# An antibody against adipose-secreted signaling protein

Exposed β-strands pose a mixed chemical problem: greasy side chains lie beside acidic and polar ones, so a binder must cover the former without stranding the latter away from water. Here such a surface belonged to adipose-secreted signaling protein from Aspidochirotida, possibly a single domain, and the binder was an antibody Fv. All structures and outcomes came from computational prediction and may not match real binding.

Target sequence: MEESKISADVPVTPTKERRRSRTNSRVHFPEDVHDSEIKASHEYNSMIDVNLGFLQTHHVYEVQFTIQDSVKGPVTTSIDRQVIVKSVEAFPTQDGTGHDIVLTVLGHKDGIVNESFKLTSQDDPSLQVTVLLHTKVLGKDQGTPHLKDGIHVIGIEGGDDESESSDASVAME

Starting antibody: VH: EVQLQQSGPELEKPGASVKISCMASGYTFTDYTMNWVKQSNGKSLEWIGNIILLFDIIRYNQKFKDKATLTVDKSSSTAYMQLKSLTSEDSAVYYCARNDRGGSSTSGMQYWGQGTSVTVSS VL: DIVMTQSPATLSVTPGDRVSLSCRASQSISILYHWYQQKSHESPRLLIKYGYPLNIPSRFSGSGSGSDFTLSINSVEPEDVGVYYCQNAYQVPFTFGSGTKLEIK

The predicted pose of the binder on its target:
């Protein structure tokens, strides 16, 4: 098994090997072209889309990525439904252009999940941005996903104290 | 107010075992991660392991996997670390420390116990 | 294991000096690192989480992402004496650096 950072859903690639596709981008959704990075969309209508790729049921993950957003400075976080997102922390980036996000994620059911949380300015509660997470949670017998950079398995719910590796770029085996 | 109260100093012989307790108060014990840290010679810090109570996950530093056993008693909000087969290299101060955010193991250790001195004499 | 290399081992300064403490991770860890301060006879205290200061005097700041991190003290005060540790929070084991001792000459 082979083995393979930053924000979901942005067009730019990091230092890792990039899959290059010469096909036109409107039909191009190959997971292998840009799957090594968590990509965050540009902010639109106070909304940012973030693609986490594939996760597994009953695995606890810690997820780190950065967004570029209009809310300045320190924020509070709120999670609407807590479907898979169990905690959120957010900190202003040093360049002041956005926030660094750290999540804890656990999914109990396989399927497509679209879950949101909000950042609210501590200085001006009327200023908010909503982050919409997109993922597909794989059930048993659906294989072990290749995790994006910034996603680490910290364990399996209710059991194993020795996850194979916290390195999110490689499958466990 | 979050408080972590550790058991008192231990003096033991080589080959013995010791069990250090860390009694938590001022928060919901089962929502947070408890860590254990060894400090040798008043300087070197080593992370021993943690229990992520929200998910019942135990993680060990491989160096300590055969030395330390981490347990909890949820009814008394107390974490324990047992050290076995003591040698002089186990002489150190041991801390329990709780992560800042519930369920997280990466959020930093915001609250620390006062430390428990373990001395292993020949 | 991720090795956190701190320098210098000891930093002797005069009150009012600006100082910088260096920490280097053996691989990229993004923002997943922390700084702790330990004063004599005390438990460690979390100062900077993910490079973000935690209710500490404004003269303290953290910078860096990836593998090179700096803790800066704009104008050292006598109460800043102690040992400063960086910690990897990226993956188990969550290793510490060997510490930088800050002292007043």
């Amino acid at each position: 098994m082979e083995e393979s950072k930053i924000s979901a859903d942005v067009p730019v690639t990091p230092t890792k090997e990039r899959r290059r596709s010469r096909t036109n981008s409107r039909v191009h959704f190959p997971e292998d072209v840009h799957d090594s990075e968590i990509k965050a969309s540009h902010e639109y209508n106070s909304m940012i889309d973030v693609n986490l790729g594939f996760l597994q049921t009953h695995h606890v993950y810690e997820v780190q990525f950065t967004i570029q957003d209009s809310v300045k400075g320190p924020v509070t976080t709120s999670i609407d439904r807590q479907v898979i997102v169990k905690s959120v922390e957010a900190f202003p980036t040093q360049d002041g252009t956005g926030h660094d996000i750290v999540l804890t994620v656990l999914g109990h059911k396989d399927g497509i999940v679209n879950e949101s949380f909000k950042l609210t300015s501590q200085d001006d509660p009327s200023l908010q941005v909503t982050v919409l997470l997109h993922t597909k949670v794989l059930g048993k017998d659906q294989g072990t996903p290749h995790l994006k950079d910034g996603i680490h398995v910290i364990g399996i719910e209710g059991g194993d104290d020795e996850s194979e590796s916290s390195d999110a770029s490689v499958a466990m085996e | 107010e979050v408080q972590l109260q550790q058991s008192g100093p231990e003096l033991e012989k080589p080959g013995a075992s010791v069990k250090i307790s860390c009694m938590a108060s001022g928060y919901t014990f089962t929502d947070y991660t408890m860590n254990w840290v060894k400090q040798s010679n008043g300087k070197s810090l080593e992370w021993i392991g943690n229990i992520i109570l929200l998910f019942d996950i135990i993680r060990y530093n491989q160096k300590f996997k055969d030395k330390a056993t981490l347990t909890v008693d949820k009814s008394s909000s107390t974490a324990y670390m047992q050290l076995k087969s003591l040698t002089s290299e186990d002489s150190a101060v041991y801390y329990c420390a709780r992560n800042d955010r519930g369920g997280s193991s990466t959020s930093g250790m915001q609250y620390w116990g006062q430390g428990t001195s373990v001395t292993v004499s020949s | 294991d991720i090795v956190m290399t701190q320098s210098p081992a000891t930093l002797s300064v005069t009150p009012g000096d600006r100082v910088s403490l260096s920490c280097r991770a053996s691989q990229s860890i993004s923002i997943l690192y922390h700084w702790y301060q330990q004063k004599s006879h005390e438990s460690p205290r979390l100062l900077i989480k993910y490079g973000y200061p935690l209710n500490i005097p404004s003269r303290f700041s953290g910078s860096g992402s990836g593998s090179d991190f700096t803790l800066s003290i704009n104008s050292v005060e006598p109460e800043d004496v102690g040992v400063y540790y960086c910690q990897n929070a990226y993956q188990v084991p969550f290793t510490f650096g060997s510490g930088t001792k800050l002292e007043i000459k």

Residues are numbered sequentially along each chain, not by an antibody convention. Each mutant was compared with the baseline, the best design up to that point.

## CDR-H2 and the aromatic patch

With heavy-chain p.Ile57Val and p.Ser105Thr plus light-chain p.Tyr33Leu, the modelled interface deteriorated sharply. Heavy-chain Ile57 had rested against target Val60, Gly155 and Ile156, heavy-chain Ser105 had grazed target Glu62 and Ile154, and light-chain Tyr33 had made no consistent contact. The mutant could not be placed reliably, and no single edit could be blamed.

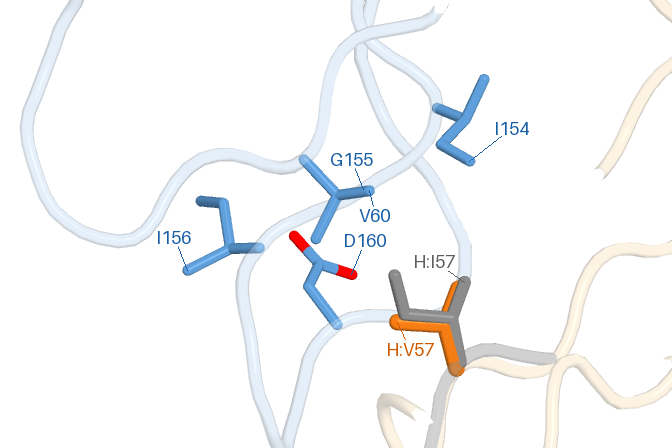
Heavy-chain p.Ile57Val laid onto the earlier pose near target Val60, Gly155 and Ile156, with the old side chain gray, the new one orange and target residues blue. Throughout, dashed lines are the polar contacts of just the one model drawn; only those that persist from model to model count as bonds in the text.

Light-chain p.Tyr50His performed about as well as the baseline in silico and was not kept. Tyrosine had covered target Phe91 and Val102, whereas histidine, in a shifted pose, reached only Phe91. A smaller aromatic ring apparently sufficed.

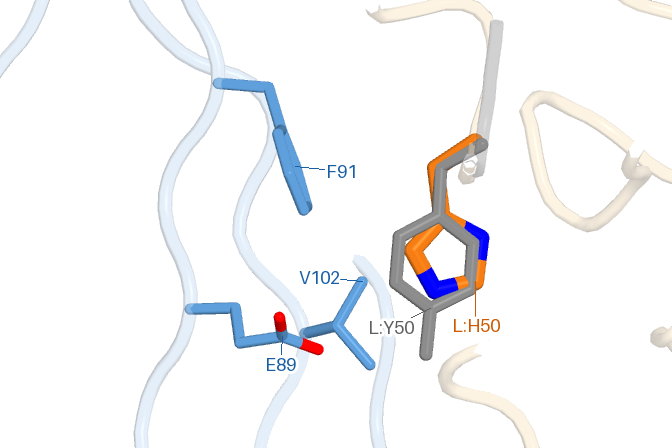
Light-chain p.Tyr50His beside target Glu89, Phe91 and Val102.

Heavy-chain p.Arg59Val improved the modelled interface and became the baseline. Arginine had lain against target Ile154 and hydrogen-bonded to its backbone, while valine only brushed Ile154 and Gly155. As the pose moved, CDR-H2 gave up some nonpolar contacts, but heavy-chain Arg101 and Gly103 gained hydrogen bonds to target Val88 and Thr104, respectively. The benefit may therefore have come from reseating CDR-H3.

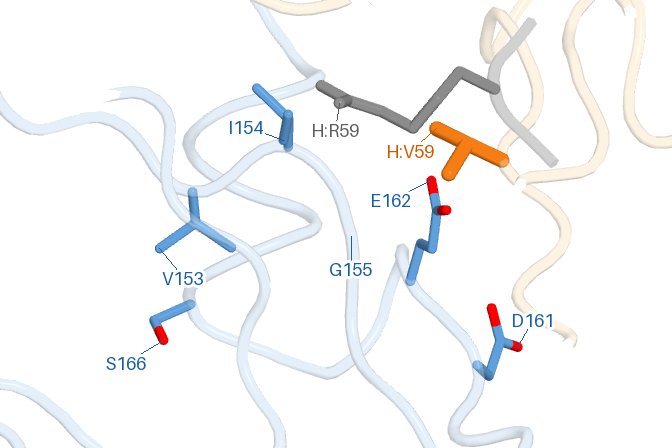
Heavy-chain p.Arg59Val near target Ile154 and Gly155.

## The light-chain loops and the polar strands

The mutant carrying light-chain p.Leu32Lys greatly underperformed in silico. Leucine had touched target Glu62, Gln64 and Val102. Lysine lost Val102 but formed a salt bridge with Glu62 and a hydrogen bond to target His152, while light-chain Val92 lost contact with target Ile154. These attractive-looking new bonds did not help in this background, and the contacts did not explain so large a drop.

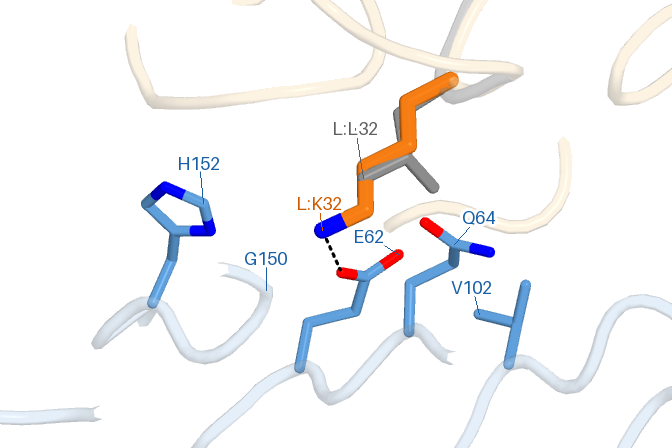
Light-chain p.Leu32Lys among target Glu62, Gln64, Val102 and His152.

Combining heavy-chain p.Val59Arg and p.Arg101Lys with light-chain p.Leu32Phe made the modelled interface deteriorate. Arg59 regained its hold on target Ile154. Lys101 kept the hydrogen bond to the target Val88 backbone but lacked arginine's salt bridge with Glu89. Phe32 retained target Gln64 while losing Glu62 and Val102. Either loss could have mattered, but the edits were not separated.

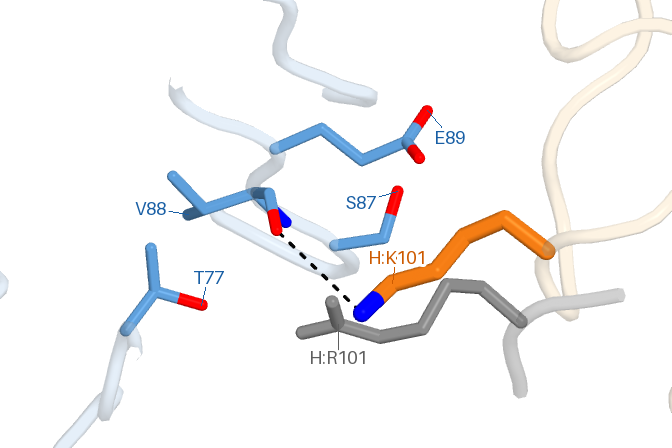
Heavy-chain p.Arg101Lys beside target Ser87, Val88 and Glu89.

Light-chain p.Tyr50Gln underperformed by a wide margin in silico. The tyrosine contacts with target Phe91 and Val102 gave way to a complex with no dependable placement. Since histidine had been tolerated in the starting design, this position probably needed a flat ring against Phe91, which a flexible amide could not supply.

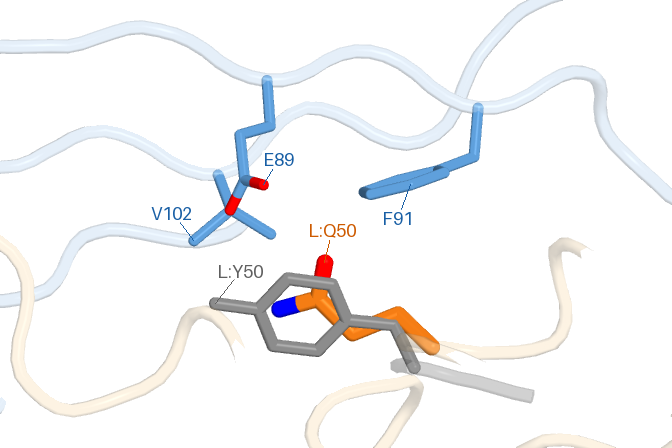
Light-chain p.Tyr50Gln with target Glu89, Phe91 and Val102.

The modelled interface deteriorated with light-chain p.Ser30Asp. Serine had hydrogen-bonded to target Gln64, which aspartate scarcely reached, and the shifted pose lost contacts with target Ile154 and Gly155. A small neutral hydroxyl seemed better suited than a carboxylate to this already acidic surface.

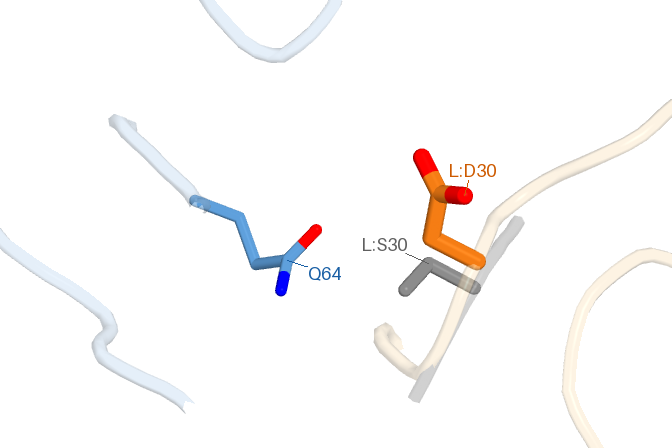
Light-chain p.Ser30Asp next to target Gln64.

Heavy-chain p.Ser104Gly together with light-chain p.Tyr90His left the mutant far behind the baseline in silico. Ser104 had only skimmed target Ser87 and Thr104, whereas Tyr90 had both leaned on and hydrogen-bonded to target His152. No trustworthy pose emerged. A looser CDR-H3 or a shorter reach toward His152 could each have been responsible.

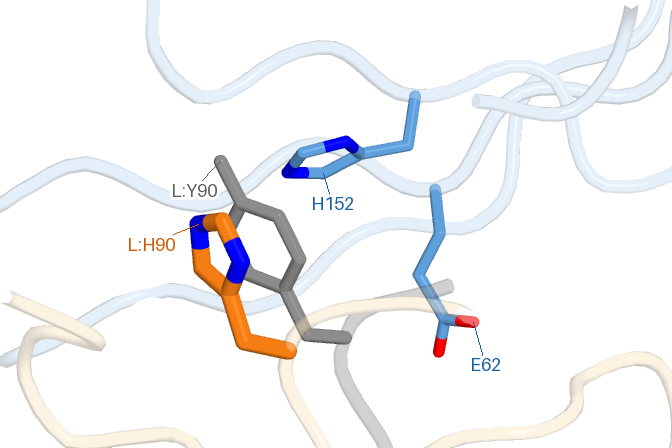
Light-chain p.Tyr90His near target Glu62 and His152.

A mutant with heavy-chain p.Val59Arg and light-chain p.Leu32Lys and p.Asn55Asp outperformed the baseline in silico, and all three edits were carried forward. Arg59 lay against target Ile154 and Val170, and Lys32 again traded target Val102 for a salt bridge with Glu62. Light-chain position 55 made no steady contact in either form. In the shifted pose, heavy-chain Phe55 and Asp56 gained backbone hydrogen bonds to target Gly158 and Gly159, respectively. Lys32 had fared very poorly as a lone edit, so its value evidently depended on the accompanying residues.

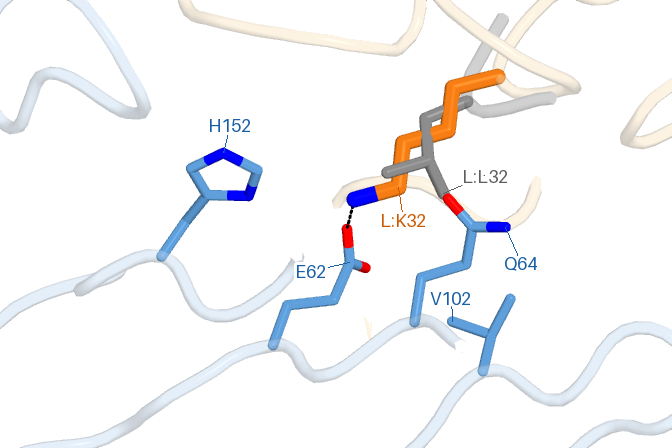
Light-chain p.Leu32Lys with target Glu62, Gln64, Val102 and His152.

## CDR-H3 and its neighbours

On its own, heavy-chain p.Ser105Thr improved the modelled interface and entered the baseline. Serine had just grazed target Ile154, but threonine settled against it, plausibly through its extra methyl group. The pose adjusted, and heavy-chain Arg101 and Ser107 gained hydrogen bonds to target Thr77 and Glu89, respectively. This suggested that the earlier three-edit mutant containing Thr105 had suffered from its other edits or their combination.

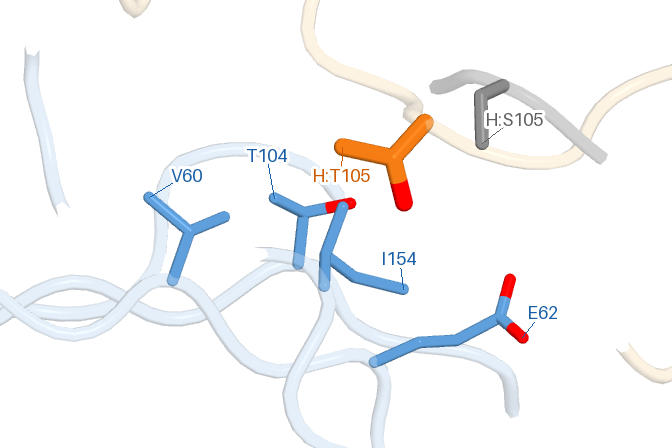
Heavy-chain p.Ser105Thr among target Val60, Glu62, Thr104 and Ile154.

Heavy-chain p.Thr105Met caused a steep deterioration of the modelled interface. Methionine kept the contact with target Ile154 and added Thr104, but the pose moved. Its long side chain may have exceeded the space that compact threonine fitted, so touching more of the target was no advantage.

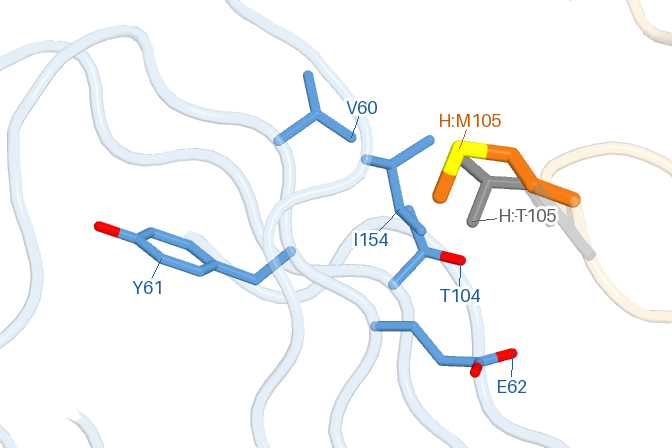
Heavy-chain p.Thr105Met near target Thr104 and Ile154.

Pairing heavy-chain p.Gln110Ala with light-chain p.Ala89Val gave a mutant that outperformed the baseline in silico and replaced it. Neither position consistently touched the target before or after. A hydrogen bond to target Ser87 passed from heavy-chain Arg101 to the backbone of Gly102. An indirect effect on loop shape was plausible, though neither edit could be credited alone.

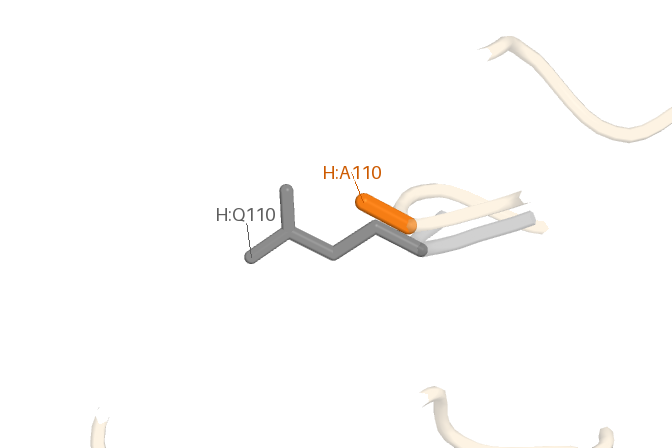
Heavy-chain p.Gln110Ala, with no target residue close enough to be drawn.

With heavy-chain p.Ile58Met and p.Ser107Pro, the design underperformed in silico. Met58 reached target Asp161, where isoleucine had no steady contact in the baseline, while Pro107 lost serine's light touch on target Glu89. Heavy-chain Thr106 also stopped nestling against target Glu62. Proline may have distorted CDR-H3, but its effect was not isolated.

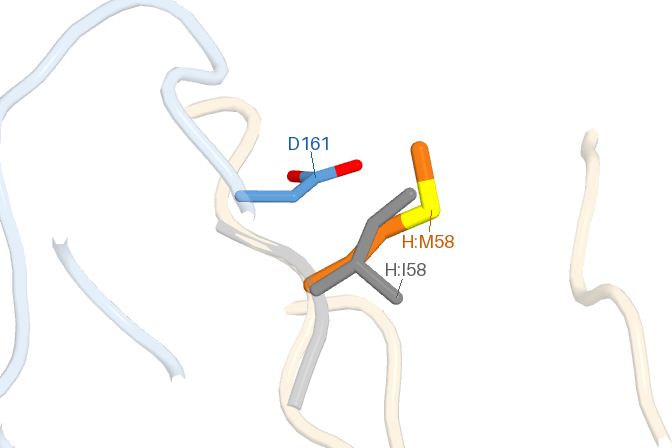
Heavy-chain p.Ile58Met near target Asp161, with the old binder laid onto the new pose.

The modelled interface deteriorated under heavy-chain p.Arg59Lys and p.Ser107Asn. Lys59 replaced arginine's close fit against target Ile154 with a hydrogen bond to its backbone, and Asn107 turned a marginal contact with target Glu89 into a hydrogen bond. However, the pose shifted, and heavy-chain Arg101 and Gly102 lost their bonds to target Thr77, Val88 and Ser87. That loss probably outweighed the local gains.

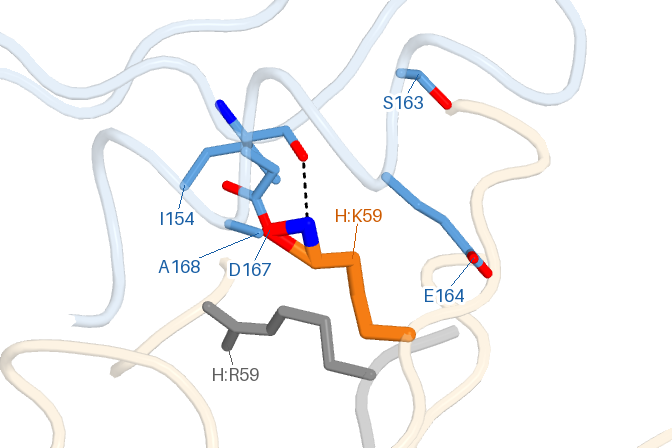
Heavy-chain p.Arg59Lys near target Ile154.

## The whole interface

The best design carried heavy-chain p.Ser105Thr and p.Gln110Ala with light-chain p.Leu32Lys, p.Asn55Asp and p.Ala89Val, and heavy-chain position 59 had returned to arginine. It far outperformed the starting antibody in silico, with a confidently predicted interface.

Final antibody: VH: EVQLQQSGPELEKPGASVKISCMASGYTFTDYTMNWVKQSNGKSLEWIGNIILLFDIIRYNQKFKDKATLTVDKSSSTAYMQLKSLTSEDSAVYYCARNDRGGSTTSGMAYWGQGTSVTVSS VL: DIVMTQSPATLSVTPGDRVSLSCRASQSISIKYHWYQQKSHESPRLLIKYGYPLDIPSRFSGSGSGSDFTLSINSVEPEDVGVYYCQNVYQVPFTFGSGTKLEIK

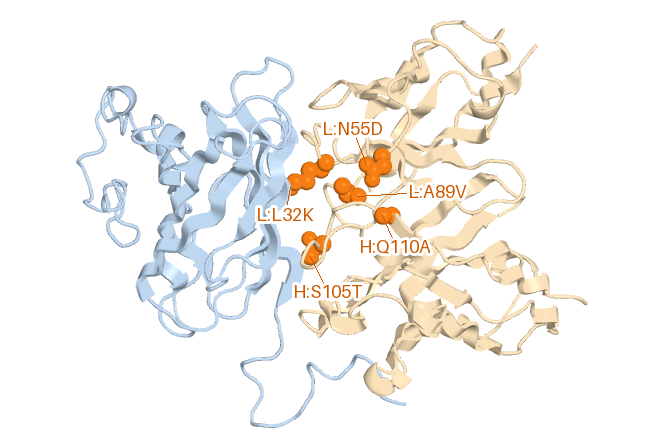
The whole final complex, with the target pale blue, the binder pale orange and side chains that differ from the start as orange spheres.

The predictions favored an aromatic ring at light-chain 50 against target Phe91, and a compact threonine at heavy-chain 105 against target Ile154. Heavy-chain Phe55 and Ile57 covered the nonpolar patch around target Val60, and light-chain Tyr90 met target His152, although none was tested alone.

Among polar contacts, the predictions favored serine at light-chain 30 for target Gln64 and an intact hydrogen-bond network from heavy-chain residues 101–103 to target Thr77, Ser87, Val88 and Thr104. Light-chain Lys49 paired with target Glu89. Light-chain Lys32 paired with target Glu62, but was favored only alongside heavy-chain Arg59 and light-chain Asp55.

The predictions argued against glutamine at light-chain 50, aspartate at light-chain 30, methionine at heavy-chain 105, and new local contacts bought at the expense of the CDR-H3 network.